A binder to the integrase core domain-containing protein from Bacilli must cope with a chemically mixed site. Strands and an adjoining helix present hydrocarbon and aromatic side chains among charged ones and exposed backbone groups. Covering the nonpolar surface releases water, but any polar group buried along with it needs a new partner.

The target sequence is: MSVLVSDLTYVKVGNRWNYICFLIDLYNREIVGYSIGEKKDAALVQRAFASVKYPLGQVKVFHTNRGSEFKNVGIDELLSKYKIKRSLSQKGDPYDNAVAEATFKILKKVV

The starting binder, a nanobody, is: EVQLQASGGGLVQAGGSLRLSCAASRSISRLILMGWYRQAPGKQRELVASIFLDGQTLYPDSVKGRFAISRDNAENTVYLQMNSLKPEDTAVYYCNTITSGGRHFWGQGTQVTVSS

Predicted starting complex, target first:
């Protein structure tokens, strides 16, 4: 579990949306952590990290988009604690193809 | 690959109860999210209940307090207990899951009909 990829999705619960944060092992494409909440924020992402059963010290890279739920002081401190390198999506990034595929499959659950 | 089999539907009088079952073809201990959706004729499919691996549940207000989702890992089955049924609960009910691999699987529907 060397590279974790993360994104958020939405699940509609009645007339209200809830956010789900997934942490995905890039190479085996398994969901290794998740969280649910009504707010799209750093706390949601931190809870997802807290749910991971495997040692985070083995993670080398955390890859996400540039959303404020990922790019903030709380997540910076978490990544620094475990010596995890931040990677942010951009055109041509090799991690983006795996992220897009996993995210697309997760998002289809609401249809 | 996960196969889901939904059962337990039927015809029931308003105020009655039904219990739906969703049996999985493999261990549900690797299923991150299991849920029940329903679809009435001419309407969009809507979430009715979800249960996560850690036991956390979600319900829309329309069924909260009347429906309860539960899982039995030993039987590889998720249940939906439906109490105080109303005619507007009439629909085809589907169970689904998201695996740890991010794959999304649906069961065949089971019809629930609530007569007034």
């Amino acid at each position: 579990m060397s590279v974790l990829v993360s994104d958020l999705t939405y699940v509609k619960v009645g007339n209200r949306w809830n956010y789900i944060c997934f942490l995905i092992d890039l190479y085996n494409r398994e969901i290794v952590g998740y969280s649910i909440g009504e707010k799209k924020d750093a706390a949601l992402v931190q809870r997802a990290f807290a749910s991971v059963k495997y040692p985070l010290g083995q993670v080398k890279v955390f890859h996400t988009n540039r959303g404020s739920e990922f790019k903030n002081v709380g997540i910076d401190e978490l990544l620094s604690k475990y010596k995890i390198k931040r990677s942010l999506s951009q055109k041509g990034d090799p991690y983006d193809n795996a992220v897009a595929e996993a995210t697309f499959k997760i998002l289809k659950k609401v249809v | 690959e996960v196969q889901l089999q939904a059962s337990g539907g039927g015809l029931v009088q308003a105020g009655g109860s039904l219990r739906l079952s969703c049996a999985a073809s493999r261990s549900i201990s690797r299923l991150i999210l299991m849920g029940w959706y329903r679809q009435a004729p001419g309407k969009q499919r809507e979430l009715v209940a979800s249960i996560f691996l850690d036991g956390q549940t979600l319900y829309p207000d329309s069924v909260k307090g009347r429906f309860a989702i539960s899982r039995d890992n030993a039987e590889n089955t998720v249940y939906l207990q439906m109490n105080s049924l109303k005619p507007e609960d009439t629909a085809v009910y589907y169970c689904n899951t998201i695996t740890s691999g991010g794959r999304h699987f649906w069961g065949q529907g089971t019809q629930v009909t609530v007569s007034s």

Residues are numbered sequentially along each chain, not by an antibody scheme. The structures are computed, and each change in binding is a model's estimate of the interface rather than a measurement. Every mutant is made from, and compared with, the best design so far, called the parent.

At the outset, the binder's CDR2 loop lies against target V13, I20, Y34 and I36. In CDR1, I32 rests on target I31 and Y34, and R30 forms a salt bridge with target E30. S100 in CDR3 hydrogen-bonds to target E30 and to the backbone of I31.

## Mutant 1: positions 53 and 102

Carrying L53→M and G102→L, the nanobody is predicted to be a weaker binder than the parent. L53 lies against target Y34 and makes a backbone hydrogen bond to it, while G102 only grazes target R29, I31 and I106. The mutant has no reliable modelled pose. Either the more flexible methionine or the bulk added in place of glycine could be responsible, and neither is kept.

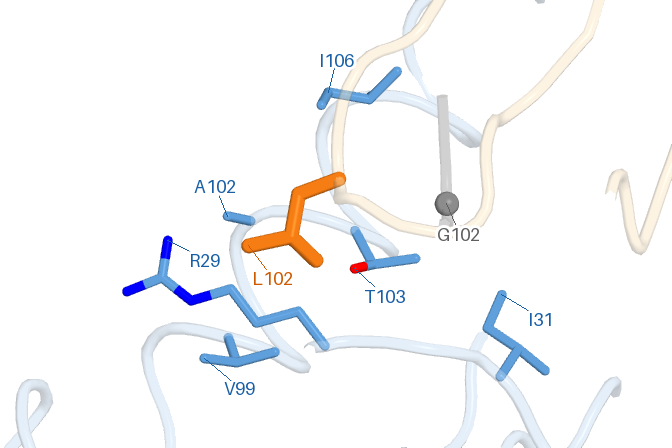
G102→L near target R29, I31 and I106, with the old side chain in gray, the new one in orange and target residues in blue. These views use one predicted model apiece and draw its polar contacts as dashes; the discussion ignores those that don't recur across predictions.

## Mutant 2: position 56

After Q56→K, the binder is expected to bind more loosely. Q56, in CDR2, just brushes target I36, and the lysine mutant cannot be placed with confidence. A charge may be unwelcome beside this hydrocarbon side chain. The parent is retained.

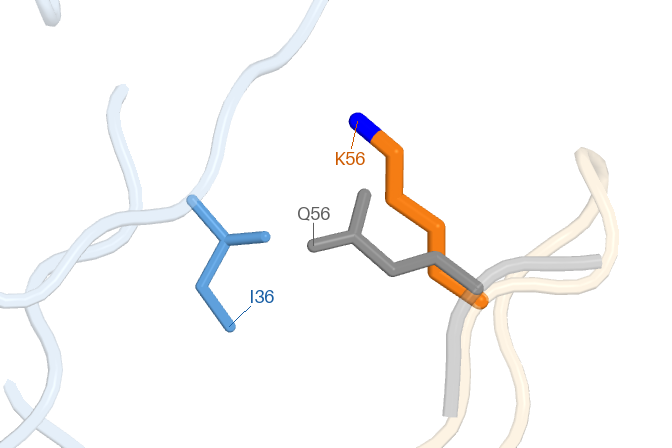
Q56→K beside target I36.

## Mutant 3: positions 32 and 102

Relative to the parent, I32→T with G102→F gives a much poorer predicted binder. Threonine shrinks the nonpolar side chain that covers target I31 and Y34, and phenylalanine adds a ring where glycine scarcely meets the target. No dependable pose emerges to separate the two effects, and both substitutions are discarded.

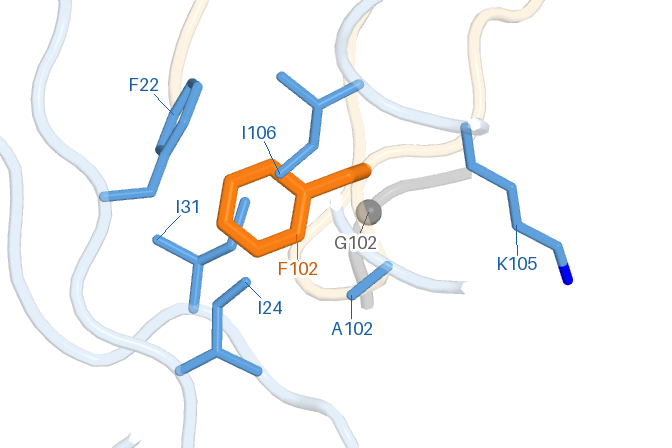
G102→F superimposed on the parent's pose, near target F22, I24, I31 and I106.

## Mutant 4: positions 52 and 104

Incorporating F52→Y and H104→W is predicted to leave affinity about the same. In CDR2, tyrosine keeps the phenylalanine's contacts with target Y34 and I36 but loses I20. In CDR3, where histidine only skims target K109 and V110, tryptophan lies on V110 and hydrogen-bonds to the backbone of L107. Binder I98 also gains contact with L107, while S100 loses its bond to target E30. Gains and losses may cancel, and the parent stands.

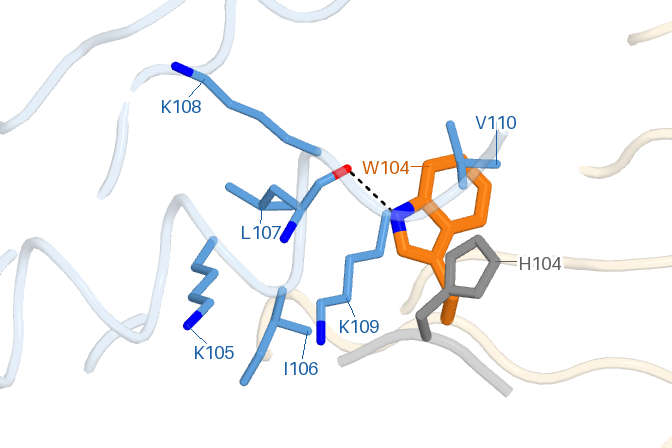
H104→W beside target residues K105 to V110.

## Mutant 5: position 28

With I28→S, the nanobody is probably a stronger binder than the parent, according to the model. Neither side chain at this CDR1 position touches the target consistently. Two packing contacts even disappear, binder I32 with target I31 and binder L53 with target Y34, so the contacts do not explain the gain. An effect on loop shape is possible. This mutant becomes the parent.

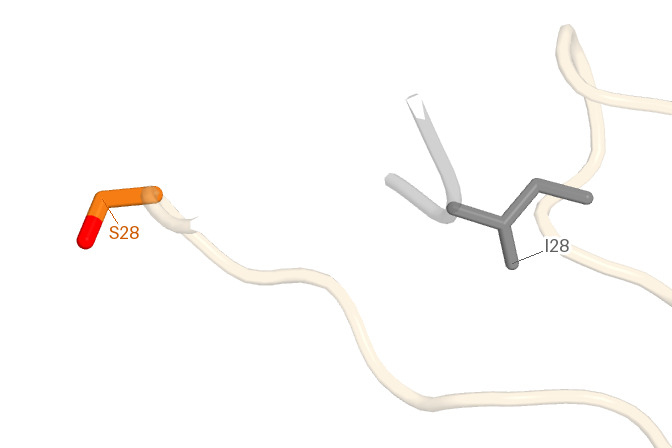
I28→S, with the old binder superimposed on the new pose and no target residue near enough to draw.

## Mutant 6: positions 58 and 59

After L58→Y and Y59→F, predicted binding is far looser. Both positions are in CDR2, where L58 sits on target I36 and Y59 lightly touches target V13. The mutant's pose is uncertain. A rigid ring may fit poorly in the leucine's place, although the loss of the hydroxyl at 59 is not tested separately. The pair is dropped.

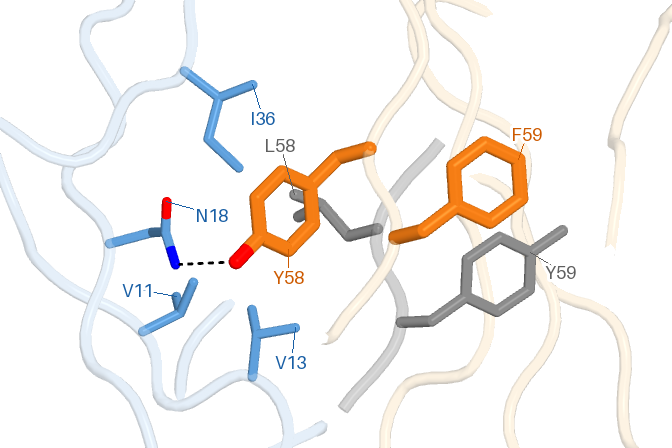
L58→Y and Y59→F near target V11, V13, N18 and I36.

## Mutant 7: position 52

Relative to the parent, F52→T makes an essentially equivalent binder in the prediction. The much smaller threonine still reaches target Y34 and I36. Around it, binder I32 regains target I31, L53 regains target Y34, and Q56 hydrogen-bonds to the backbone of target I36. An aromatic ring therefore seems dispensable here, perhaps because the neighbours compensate. With no clear gain, F52 stays.

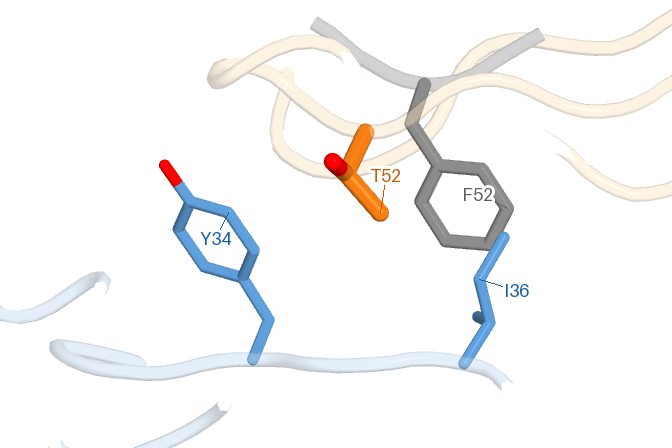
F52→T against target Y34 and I36.

## Mutant 8: positions 30 and 99

Incorporating R30→L and T99→F is expected to reduce affinity sharply. In this parent, R30 in CDR1 and T99 in CDR3 each make only glancing contact with target I31. Greasier side chains might seem to suit an isoleucine, yet the mutant finds no convincing pose. Removing a positive charge near target E30 or crowding CDR3 could each be costly. Neither substitution is kept.

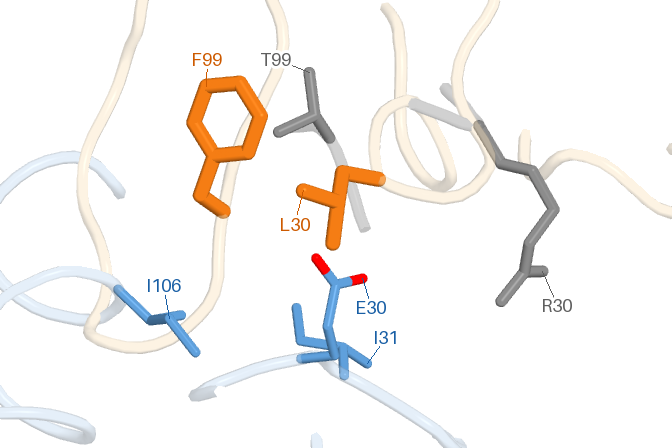
R30→L and T99→F superimposed on the parent's pose, near target E30, I31 and I106.

## Mutant 9: position 32

Carrying I32→T alone, the nanobody is predicted to be a far weaker binder. The parent's isoleucine presses against target Y34, whereas the threonine mutant has no trustworthy pose. Both side chains branch at the β-carbon, which suggests that the isoleucine's size and nonpolar surface are what count. This substitution could by itself account for the result of mutant 3, and I32 is retained.

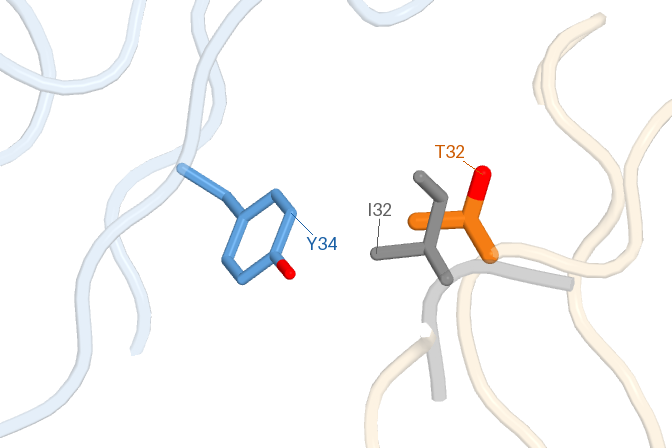
I32→T beside target Y34.

## Mutant 10: positions 53 and 58

After L53→E and L58→I, the modelled binder holds the target more loosely. Glutamate, like the leucine before it, only grazes target Y34, so it brings a charge without gaining a bond. Isoleucine at 58 keeps target I36 and adds V13, while the binder's framework residue Y37 loses target V111. The contacts single out neither substitution, and the parent is unchanged.

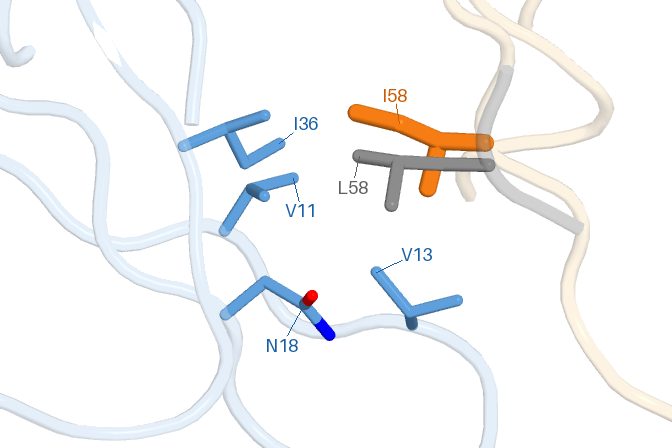
L58→I among target V11, V13, N18 and I36.

## Mutant 11: position 56

Relative to the parent, Q56→D yields a much poorer predicted binder. The glutamine now lies against target I36, and with aspartate the pose becomes unreliable. Since lysine is also unfavorable here, a neutral side chain seems to suit this nonpolar neighbour better than either charge. Q56 is kept.

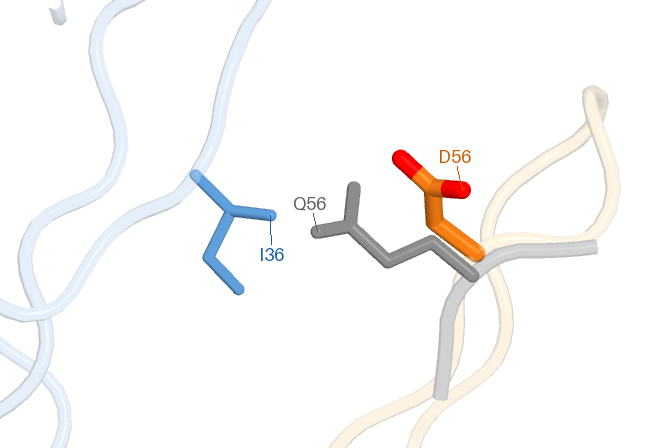
Q56→D beside target I36.

## Mutant 12: positions 53 and 101

Incorporating L53→D and G101→Q is predicted to boost affinity. Aspartate turns a marginal contact with target Y34 into a hydrogen bond, which the longer glutamate of mutant 10 does not make. In CDR3, glutamine hydrogen-bonds to target E30, where glycine only brushes R29 and E30. Either bond, or both, may explain the gain. The contact between binder Y37 and target V111 is lost again, so it appears inessential. Both substitutions pass into the new parent.

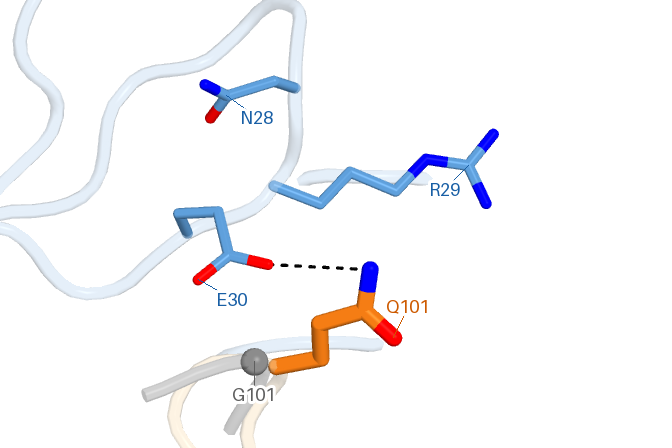
G101→Q near target N28, R29 and E30.

## Mutant 13: position 53

With D53→F, the nanobody is expected to be a weaker binder than the parent. Phenylalanine gives up the hydrogen bond to target Y34 and hardly touches the ring on which it might have stacked. This single substitution supports a contribution from the aspartate itself, probably as a short hydrogen-bond acceptor. D53 remains.

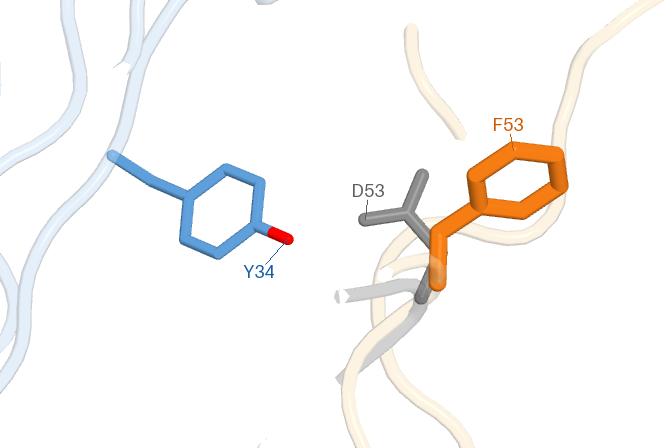
D53→F beside target Y34.

## Mutant 14: positions 58 and 103

After L58→S and R103→M, the binder is predicted to bind far more loosely. L58 covers target V13 and I36 in this parent, whereas R103 in CDR3 barely reaches target I106. The mutant has no well-defined pose. A small, polar serine would leave the nonpolar patch uncovered, making it the likelier cause, though it is not tested alone. Both substitutions are dropped.

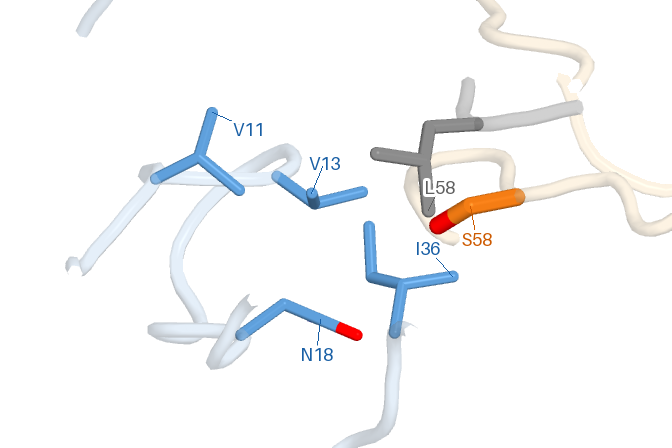
L58→S near target V11, V13, N18 and I36.

## Mutant 15: positions 54 and 58

Relative to the parent, D54→T with L58→Q makes a much poorer binder in the model. D54, in CDR2, lies against target Y34 and hydrogen-bonds to it through both backbone and side chain, but threonine keeps only the packing. Glutamine at 58 still touches target V13 and I36, now setting a polar amide against hydrocarbon. Binder Q101 loses its bond to target E30, and I32 regains target I31. Either substitution is a plausible cause, and the parent stands.

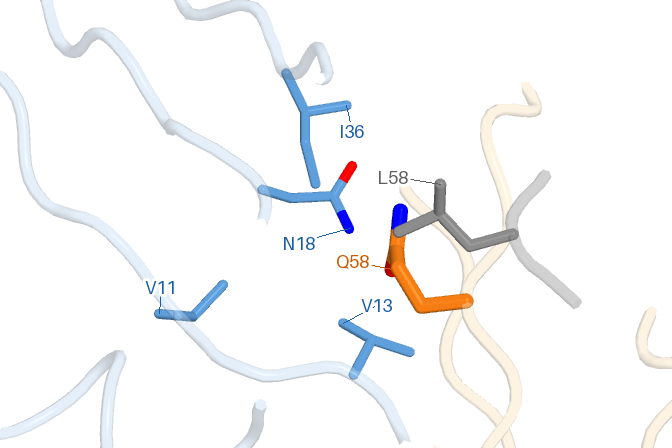
L58→Q among target V11, V13, N18 and I36.

## Mutant 16: positions 59 and 103

Incorporating Y59→F and R103→G is expected to raise affinity. Phenylalanine touches target V13 as lightly as tyrosine does, and glycine gives up the arginine's slight contact with target I106, so no new contact accounts for the improvement. Both substitutions are carried forward. That F59 is accepted here points to L58→Y as the likelier liability in mutant 6.

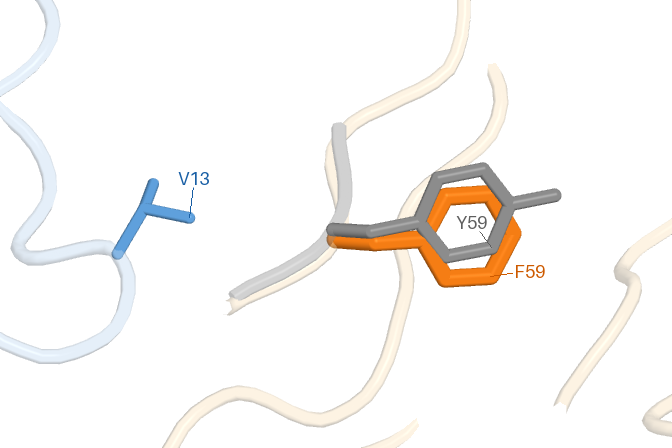
Y59→F near target V13.

## Mutant 17: position 58

Carrying L58→R, the nanobody is predicted to be a far weaker binder than the parent. Arginine still lies on target I36 and adds hydrogen bonds to its backbone and to target N18. However, binder R30 loses its bond to the backbone of target I31, and Q56 loses contact with target I36. The new bonds apparently cannot repay the cost of fitting a long, charged side chain onto a nonpolar patch. L58 stays.

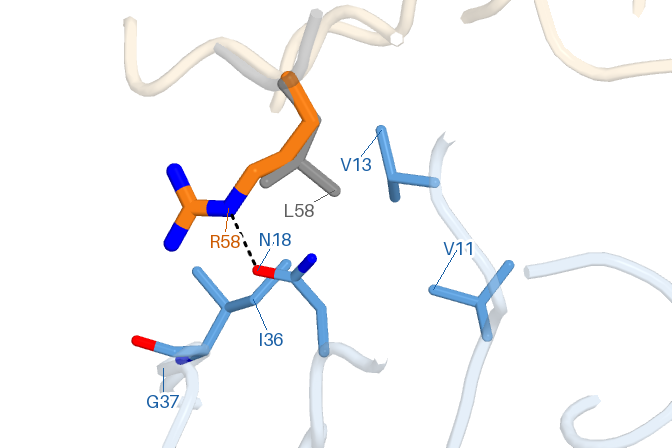
L58→R among target V11, V13, N18, I36 and G37.

## Mutant 18: position 32

After I32→Q, predicted binding is much looser. The isoleucine's packing against target Y34 gives way to a pose too uncertain to interpret. Glutamine is longer than threonine yet fares similarly, which suggests that polarity, rather than lack of reach alone, is the difficulty. The parent is retained.

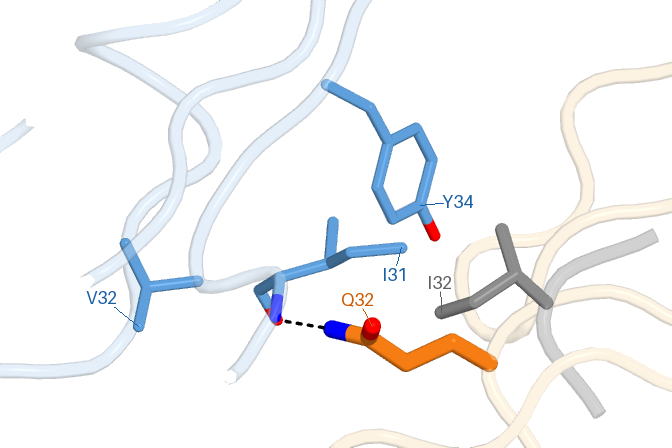
I32→Q near target I31, V32 and Y34.

## What the target asks of a binder

The best design is mutant 16, which carries I28→S, L53→D, Y59→F, G101→Q and R103→G. It is predicted to bind far better than the starting nanobody, although its modelled interface is only moderately certain.

Its sequence is: EVQLQASGGGLVQAGGSLRLSCAASRSSSRLILMGWYRQAPGKQRELVASIFDDGQTLFPDSVKGRFAISRDNAENTVYLQMNSLKPEDTAVYYCNTITSQGGHFWGQGTQVTVSS

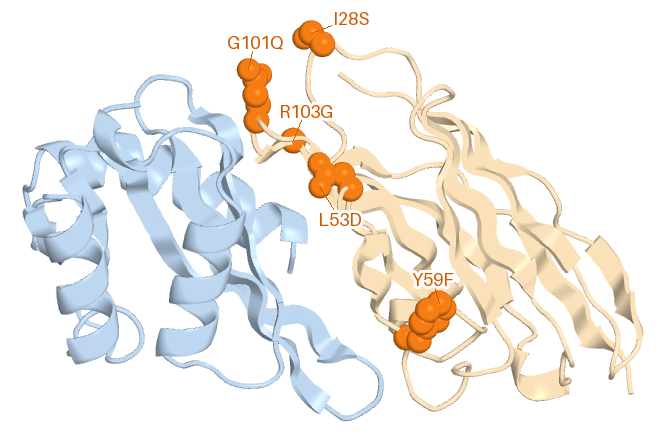
The final complex, with the target in pale blue, the binder in pale orange and the side chains that differ from the start as orange spheres.

The interface centres on target Y34 and the nonpolar patch of V13 and I36. Binder I32, F52 and D54 surround Y34, and D53 and D54 hydrogen-bond to it. F52 also reaches target I20 and joins Q56 and L58 on I36, while framework L47 and P60 cover V13. Binder R30 and S100 bond to the backbone of target I31, and I98 and H104 rest on target V110. Binder D61 forms a salt bridge with target R16, though binder K64 places a like charge nearby. The bond from Q101 to target E30 is absent from this model.

The predictions favor a nonpolar isoleucine at 32, a short hydrogen-bonding aspartate at 53, a neutral glutamine at 56 and leucine at 58. They also favor keeping D54, on the weaker evidence of a double mutant. Position 52 tolerates threonine, and small residues at 28 and 103 accompany gains that the contacts do not explain. The predictions disfavor polar residues at 32, either charge at 56 and arginine at 58, even when it adds hydrogen bonds. Every other replacement of L58, and added bulk at 99 or 102, also fares worse, though only alongside a second substitution.